# Editing a helical minibinder against a DUF6794 protein

A tryptophan flanked by glycines sits on a helix of the target, a DUF6794 domain-containing protein from Pseudomonadota. Its bulky ring and its tiny neighbours shape the surface facing a 66-residue minibinder. All structures and outcomes described here come from computation, and none has been measured.

Target sequence: MKKTLLLALIISTAASAQDEQNLGPDKWPTTVEATVADILASLSAEDKEMLRKNKKDELIMYHHGWGTGIRNYYGLWRGNEKLIESACGKGCHPDEASMVIIKAVWSSLQHEG

Starting binder: GKKMTEEEFKMHFLDLKLQLRLPKRNIKTKEGMEKVIDKTVEKNLPEYGKEDQEKMKKELKKALLN

In silico complex, binder last:
């Protein structure tokens, strides 16, 4: 009888299915370009304008907040080695990879105006 | 807790707003997103006084949950 399976389904629905903060491995983008596109799709015009105004050497200010979010959401600590490699080579630290992604988002906004 | 200047507030507001905008973030309920905002502020700004943290939570909710 599958009563244990029913209990497992009930337990899993509230936290996992509704927590949209982190993608799962099947959904992680695996290149910087795909990750940048995914991020840009979520930003408002106001967000883009404020980010566009940053100087390149100011982007380190995003390391602790936005950068942490990127590292967690895109699985840089949880085995997204393809994205790590796309950003800064095999074995690159997730901190460096997230900063490459942030810089790429910023650079994209400079070209779009 | 530490007192947040206006410049520090603006910096942290944008930084955390960008974090909270991360892609495909479809929270099904307003209450769920409010909890995420609260936790994000508390985790990232624990050194600031409660008044400043609560102001940040309020402004982020206003910006993200209109």
């Amino acid at each position: 009888m599958k009563k244990t399976l029913l209990l497992a389904l009930i337990i899993s629905t509230a936290a996992s299915a509704q927590d949209e903060q982190n993608l799962g491995p099947d959904k992680w983008p695996t290149t910087v370009e795909a990750t940048v596109a995914d991020i840009l799709a979520s930003l408002s015009a106001e967000d883009k304008e404020m980010l566009r105004k940053n100087k390149k050497d100011e982007l380190i200010m995003y390391h602790h907040g936005w950068g942490t979010g990127i590292r967690n959401y895109y699985g840089l600590w949880r085995g997204n080695e393809k994205l790590i490699e796309s950003a800064c080579g095999k074995g690159c630290h997730p901190d460096e990879a997230s900063m490459v992604i942030i810089k790429a988002v910023w650079s994209s906004l400079q070209h779009e105006g | 807790g530490k007192k947040m200047t206006e410049e520090e507030f603006k910096m942290h507001f944008l930084d955390l707003k960008l974090q909270l905008r991360l892609p495909k973030r479809n929270i099904k309920t307003k209450e769920g997103m409010e909890k995420v905002i609260d936790k994000t502020v508390e985790k990232n700004l624990p050194e600031y006084g409660k008044e400043d943290q609560e102001k940040m939570k309020k402004e982020l909710k206003k910006a993200l949950l209109n």

The binder presents its first helix to the target. Every edit is in the binder, and each mutant is compared with the parent, the best design so far.

## 1. D15Y and L18R

Combining D15Y with L18R gives a large predicted loss. In the parent's first helix, Asp15 hydrogen-bonds to the backbone of target Gly65 and Trp66, while Leu18 lies against target Asp47, Tyr62 and Trp66. The mutant has no reliable placement, so its contacts cannot be read.

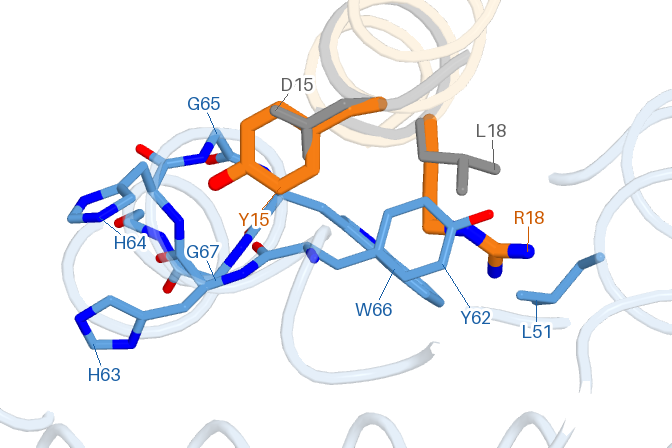
D15Y and L18R overlaid on the parent's pose near target Tyr62, Gly65 and Trp66, with old side chains gray, new ones orange and target residues blue. Dashes in these pictures mark polar contacts in a single prediction; the description keeps to bonds found in a majority of the models.

## 2. D15Q and P23D

With D15Q and P23D, predicted affinity decreases. Gln15 still touches target Tyr62 and Gly65, but bonds to the backbone of Met61 instead of Gly65 and Trp66. Asp23 gives up the proline's contact with target Tyr73. A new salt bridge from binder Arg25 to target Asp38 apparently cannot compensate.

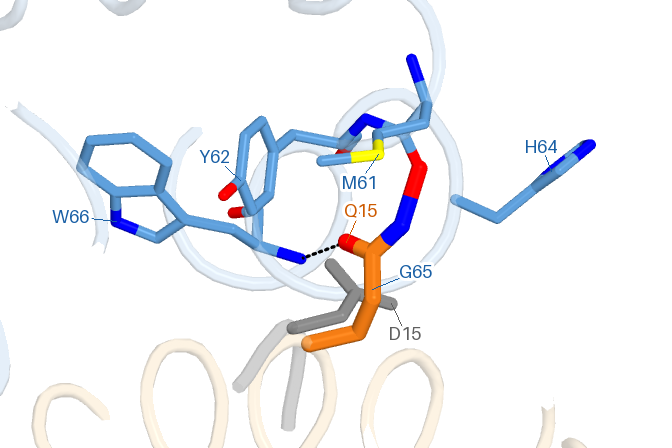
D15Q beside target Met61, Tyr62, Gly65 and Trp66.

## 3. D15E and N44S

D15E and N44S bring a large predicted loss. Glu15 keeps the charge and the bond to target Gly65, but loses the bond to Trp66, perhaps because its extra methylene misplaces the carboxylate. On the second helix, Ser44 drops the asparagine's faint contact with target His64 and Gly65. These small changes do not fully explain so steep a fall.

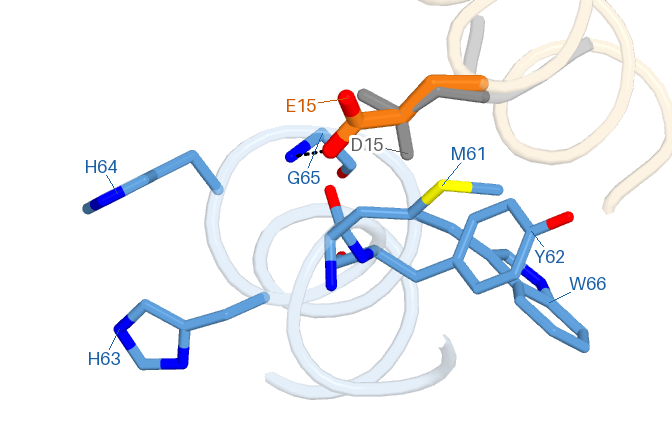
D15E beside target Tyr62, Gly65 and Trp66.

## 4. D15Y and R25V

Predicted affinity decreases sharply with D15Y and R25V, and the model cannot place the binder with confidence. The parent's Arg25 only grazes target Glu20, Gln21 and Tyr73, which makes the loss of Asp15's backbone bonds the likelier cause.

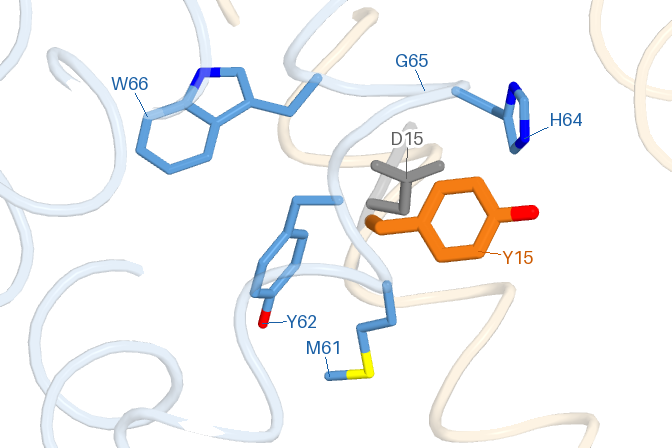
D15Y near target Tyr62, Gly65 and Trp66.

## 5. D15Q and L22V

Pairing D15Q with L22V produces a large predicted loss and an uncertain pose. The parent's Leu22, on the first helix, rests against target Gly69, Ile70 and Tyr73. Valine is shorter and less suited to a helix, which may explain why this pair fares worse than mutant 2.

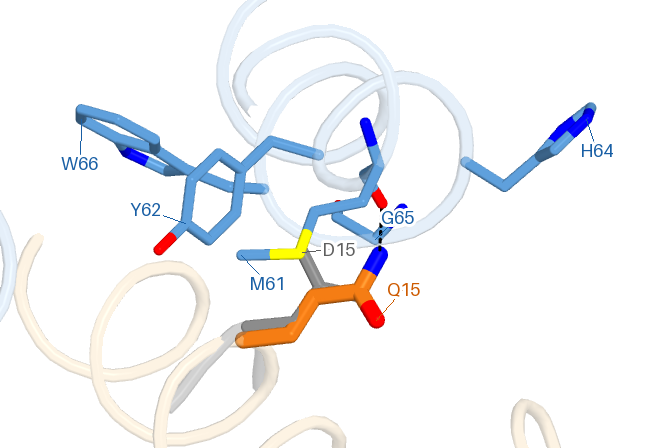
D15Q near target Met61, Tyr62 and Gly65.

## 6. Q19I and L22Y

Under Q19I and L22Y, predicted affinity decreases greatly. Gln19 touches target Gly65, Trp66 and Gly69, whereas Ile19 reaches only Gly65. Tyr22 leaves target Gly69 and Ile70 for Ile39, Ser42 and Tyr74, hydrogen-bonding to the last and still touching Tyr73. Binder Asp15 also loses its bond to target Gly65, suggesting that the helix sits differently.

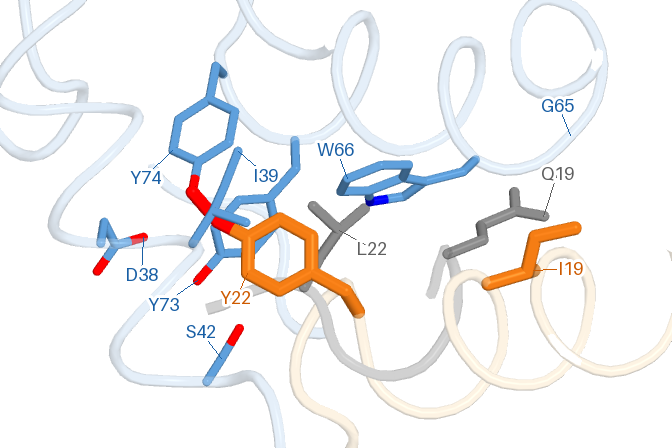
L22Y and Q19I among target Ile39, Ser42, Gly65, Tyr73 and Tyr74.

## 7. D15Q and L22F

D15Q with L22F yields a predicted loss. Gln15 bonds to the backbone of target Met61 and Trp66, but not Gly65. Phe22 keeps the leucine's partners and adds target Ile39, Trp66 and Tyr74. Mutant 5 differs only at this position and fares worse, so phenylalanine outperforms valine alongside Gln15, probably by covering more hydrophobic surface.

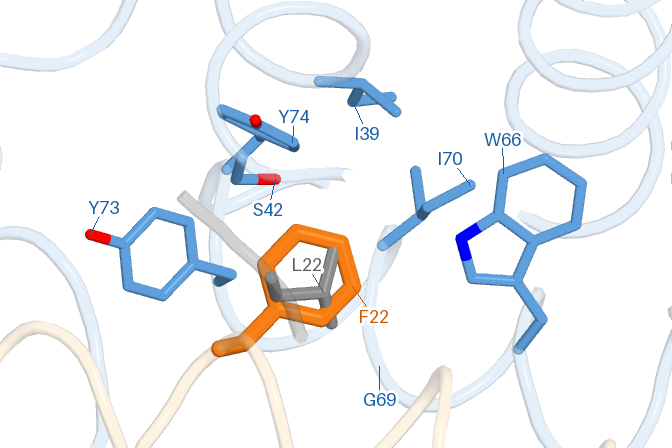
L22F among target Ile39, Trp66, Ile70, Tyr73 and Tyr74.

## 8. D15W and R25W

A large predicted loss follows D15W and R25W, with no dependable pose. An indole cannot accept backbone hydrogen bonds as Asp15 does, and may crowd target Gly65. The effect of replacing the peripheral Arg25 cannot be separated out.

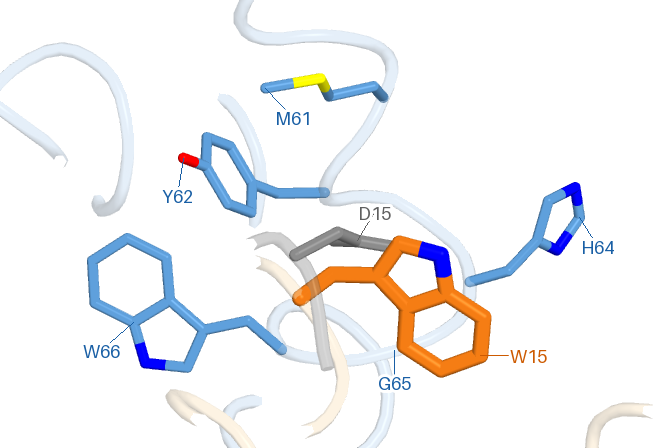
D15W near target Tyr62, Gly65 and Trp66.

## 9. D15Y and I27L

With D15Y and I27L, predicted affinity decreases steeply and the placement is again unresolved. Binder Ile27 lies in a loop with no lasting target contact, and leucine is a conservative replacement. Suspicion therefore falls on Tyr15.

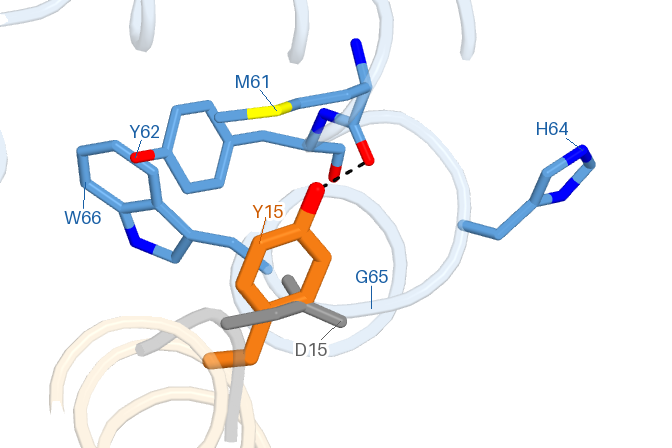
D15Y near target Met61, Gly65 and Trp66.

## 10. D15A and N44S

The edits D15A and N44S cause a large predicted loss. Mutant 3 shares Ser44 and retains a defined pose with Glu15, whereas this one does not. Alanine is too small to crowd the target, so the missing hydrogen-bonding group probably matters as well as size.

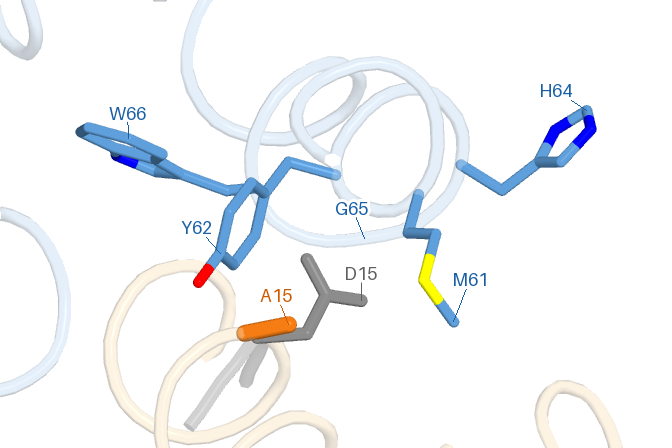
D15A near target Tyr62, Gly65 and Trp66.

## 11. R21Q and V36Y

R21Q and V36Y deliver a large predicted gain. On the first helix, Arg21 touches target Leu43 and forms a salt bridge with Asp47; the shorter, neutral glutamine hydrogen-bonds to Asp47 instead. On the second helix, Tyr36 reaches target Gln21, where valine has no stable contact.

Binder Arg25 now pairs with target Asp38 and bonds to Tyr73, while binder Pro23 moves from target Tyr73 to Gln21. The helix may be better seated, though neither edit can be credited alone. This mutant becomes the parent.

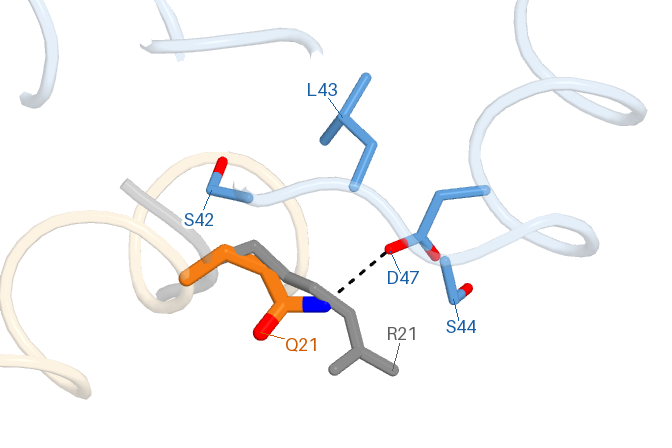
R21Q beside target Leu43 and Asp47.

## 12. L18P and Y36F

Predicted affinity decreases heavily with L18P and Y36F. Pro18 retains target Tyr62 and Trp66 but loses Asp47, and Phe36 still touches target Gln21. Proline lacks the backbone NH that a helix needs, so distortion is a plausible cause. Consistent with this, binder Leu14 and Leu22 part from target Tyr62 and Tyr74, respectively.

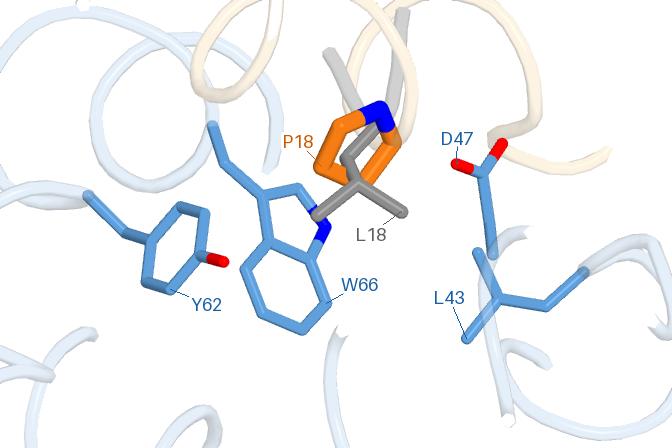
L18P near target Asp47, Tyr62 and Trp66.

## 13. D15Y and L18S

D15Y plus L18S results in a large predicted loss, leaving no trustworthy pose. The carboxylate that bonds to the target backbone is gone, and serine offers little hydrophobic surface to target Tyr62 and Trp66. Since Tyr15 accompanies such losses elsewhere, serine's own cost is unknown.

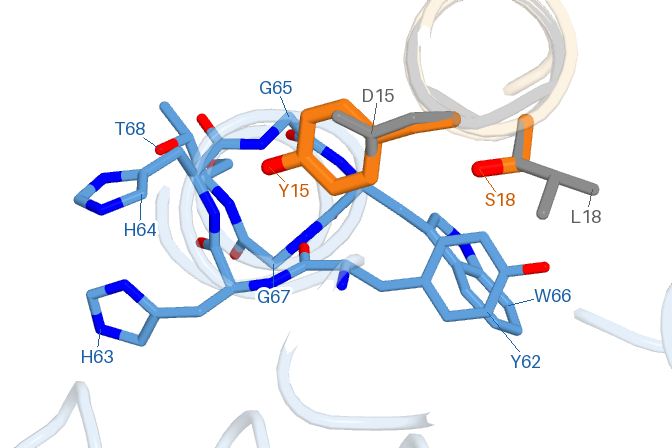
D15Y and L18S overlaid on the parent's pose near target Tyr62, Gly65 and Trp66.

## 14. L22Q and N26Y

With L22Q and N26Y comes a large predicted loss. Gln22 hydrogen-bonds to target Ser42 and Tyr74 but abandons Ile70. At the end of the first helix, Asn26 bonds to target Tyr73 and the Gln21 backbone, whereas Tyr26 merely touches those residues. Binder Arg25 also loses its bond to target Tyr73. The new polar contacts seem a poor substitute for leucine's hydrophobic fit.

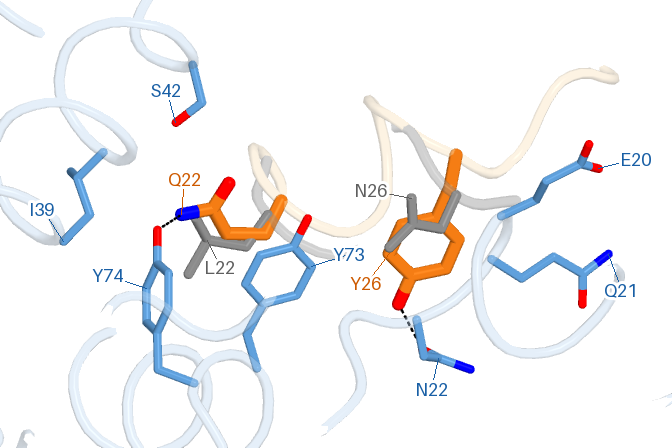
L22Q and N26Y among target Gln21, Ser42, Tyr73 and Tyr74.

## 15. R25M and N26K

Predicted affinity decreases with R25M and N26K. Uncharged Met25 only brushes target Ser42 and Tyr73, forfeiting the salt bridge to Asp38 and the bond to Tyr73. Lys26 lies along target Glu20, Gln21 and Tyr73 without the asparagine's hydrogen bonds. Either set of lost polar contacts could contribute.

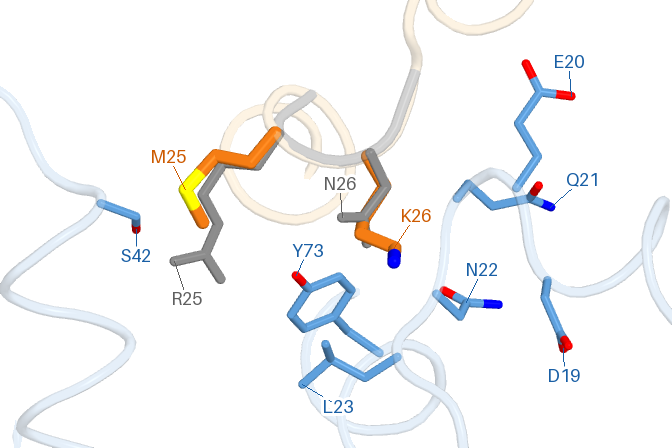
N26K and R25M near target Glu20, Gln21, Ser42 and Tyr73.

## 16. Q19Y and N26Q

Q19Y and N26Q leave predicted affinity essentially unchanged. Tyr19 adds target Trp66 and Thr68 to its contacts, and Gln26 keeps the bond to target Tyr73 but not to the Gln21 backbone. Binder Asp15 loses its bond to target Gly65, and binder Leu22 leaves target Ile70. These changes may cancel, and the parent is retained.

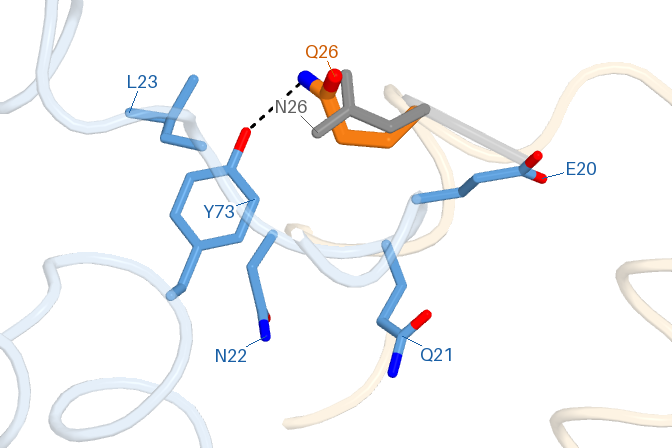
N26Q beside target Gln21 and Tyr73.

## 17. P23V and N26I

With P23V and N26I, predicted affinity increases. Val23 gives up the proline's contact with target Gln21, but restores a backbone NH that may steady the helix. Ile26 trades hydrogen bonds for nonpolar contact with target Glu20, Gln21 and Tyr73, and binder Asp15 gains a backbone-to-backbone bond with target Trp66.

Lys26 touches the same target residues in mutant 15, so those contacts alone do not explain the gain. Both edits pass into the new parent.

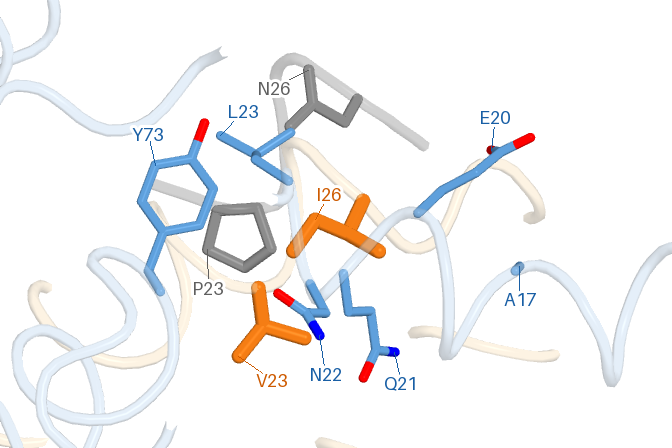
N26I and P23V near target Glu20, Gln21 and Tyr73.

## 18. D15H and L18V

D15H and L18V lead to a large predicted loss, and the binder has no settled position. Histidine replaces the compact carboxylate at target Gly65 and Trp66 with a ring, while valine shortens the side chain that meets Trp66. The parent stands.

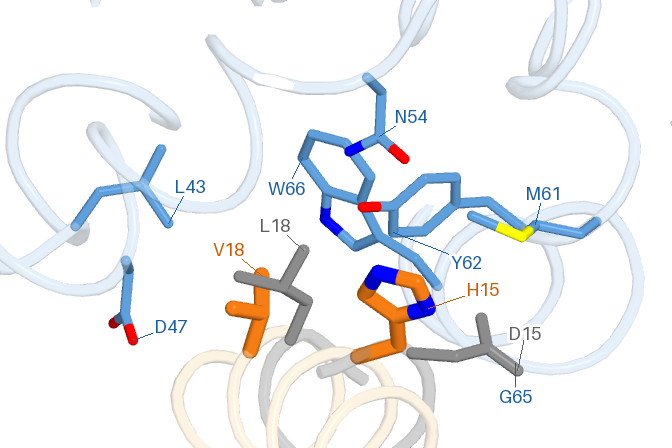
D15H and L18V near target Tyr62, Gly65 and Trp66.

## The resulting design

Mutant 17 is the best overall, carrying R21Q, P23V, N26I and V36Y. It shows a large predicted gain over the start and a confidently modelled interface.

Final binder: GKKMTEEEFKMHFLDLKLQLQLVKRIIKTKEGMEKYIDKTVEKNLPEYGKEDQEKMKKELKKALLN

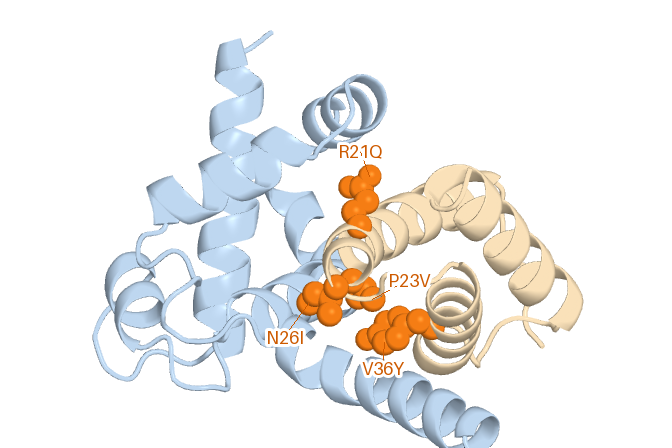
The final complex, with the target pale blue, the binder pale orange and side chains that differ from the start as orange spheres.

## What this target wants

The predictions favor aspartate at binder position 15, where a short carboxylate can approach the backbone of target Gly65 and Trp66. Every mutant replacing it shows a predicted loss, although each also carries a second edit.

They favor hydrophobic side chains along the same helix face: Met11 against target Met61, Leu14 against Met50, Leu51 and Tyr62, Leu18 against Trp66, and Leu22 against Ile70, Tyr73 and Tyr74. Binder positions 11 and 14 remain untested, while position 19 appears to tolerate tyrosine.

Around this core, the best model pairs binder Lys17 and Gln21 with target Asp47, and binder Arg25 with target Asp38, Ser42 and Tyr73. The favored combinations are Gln21 with Tyr36, and Val23 with Ile26.

The predictions argue against replacing Asp15, putting proline at binder position 18, making position 22 small or polar, and removing Arg25 once its salt bridge has formed.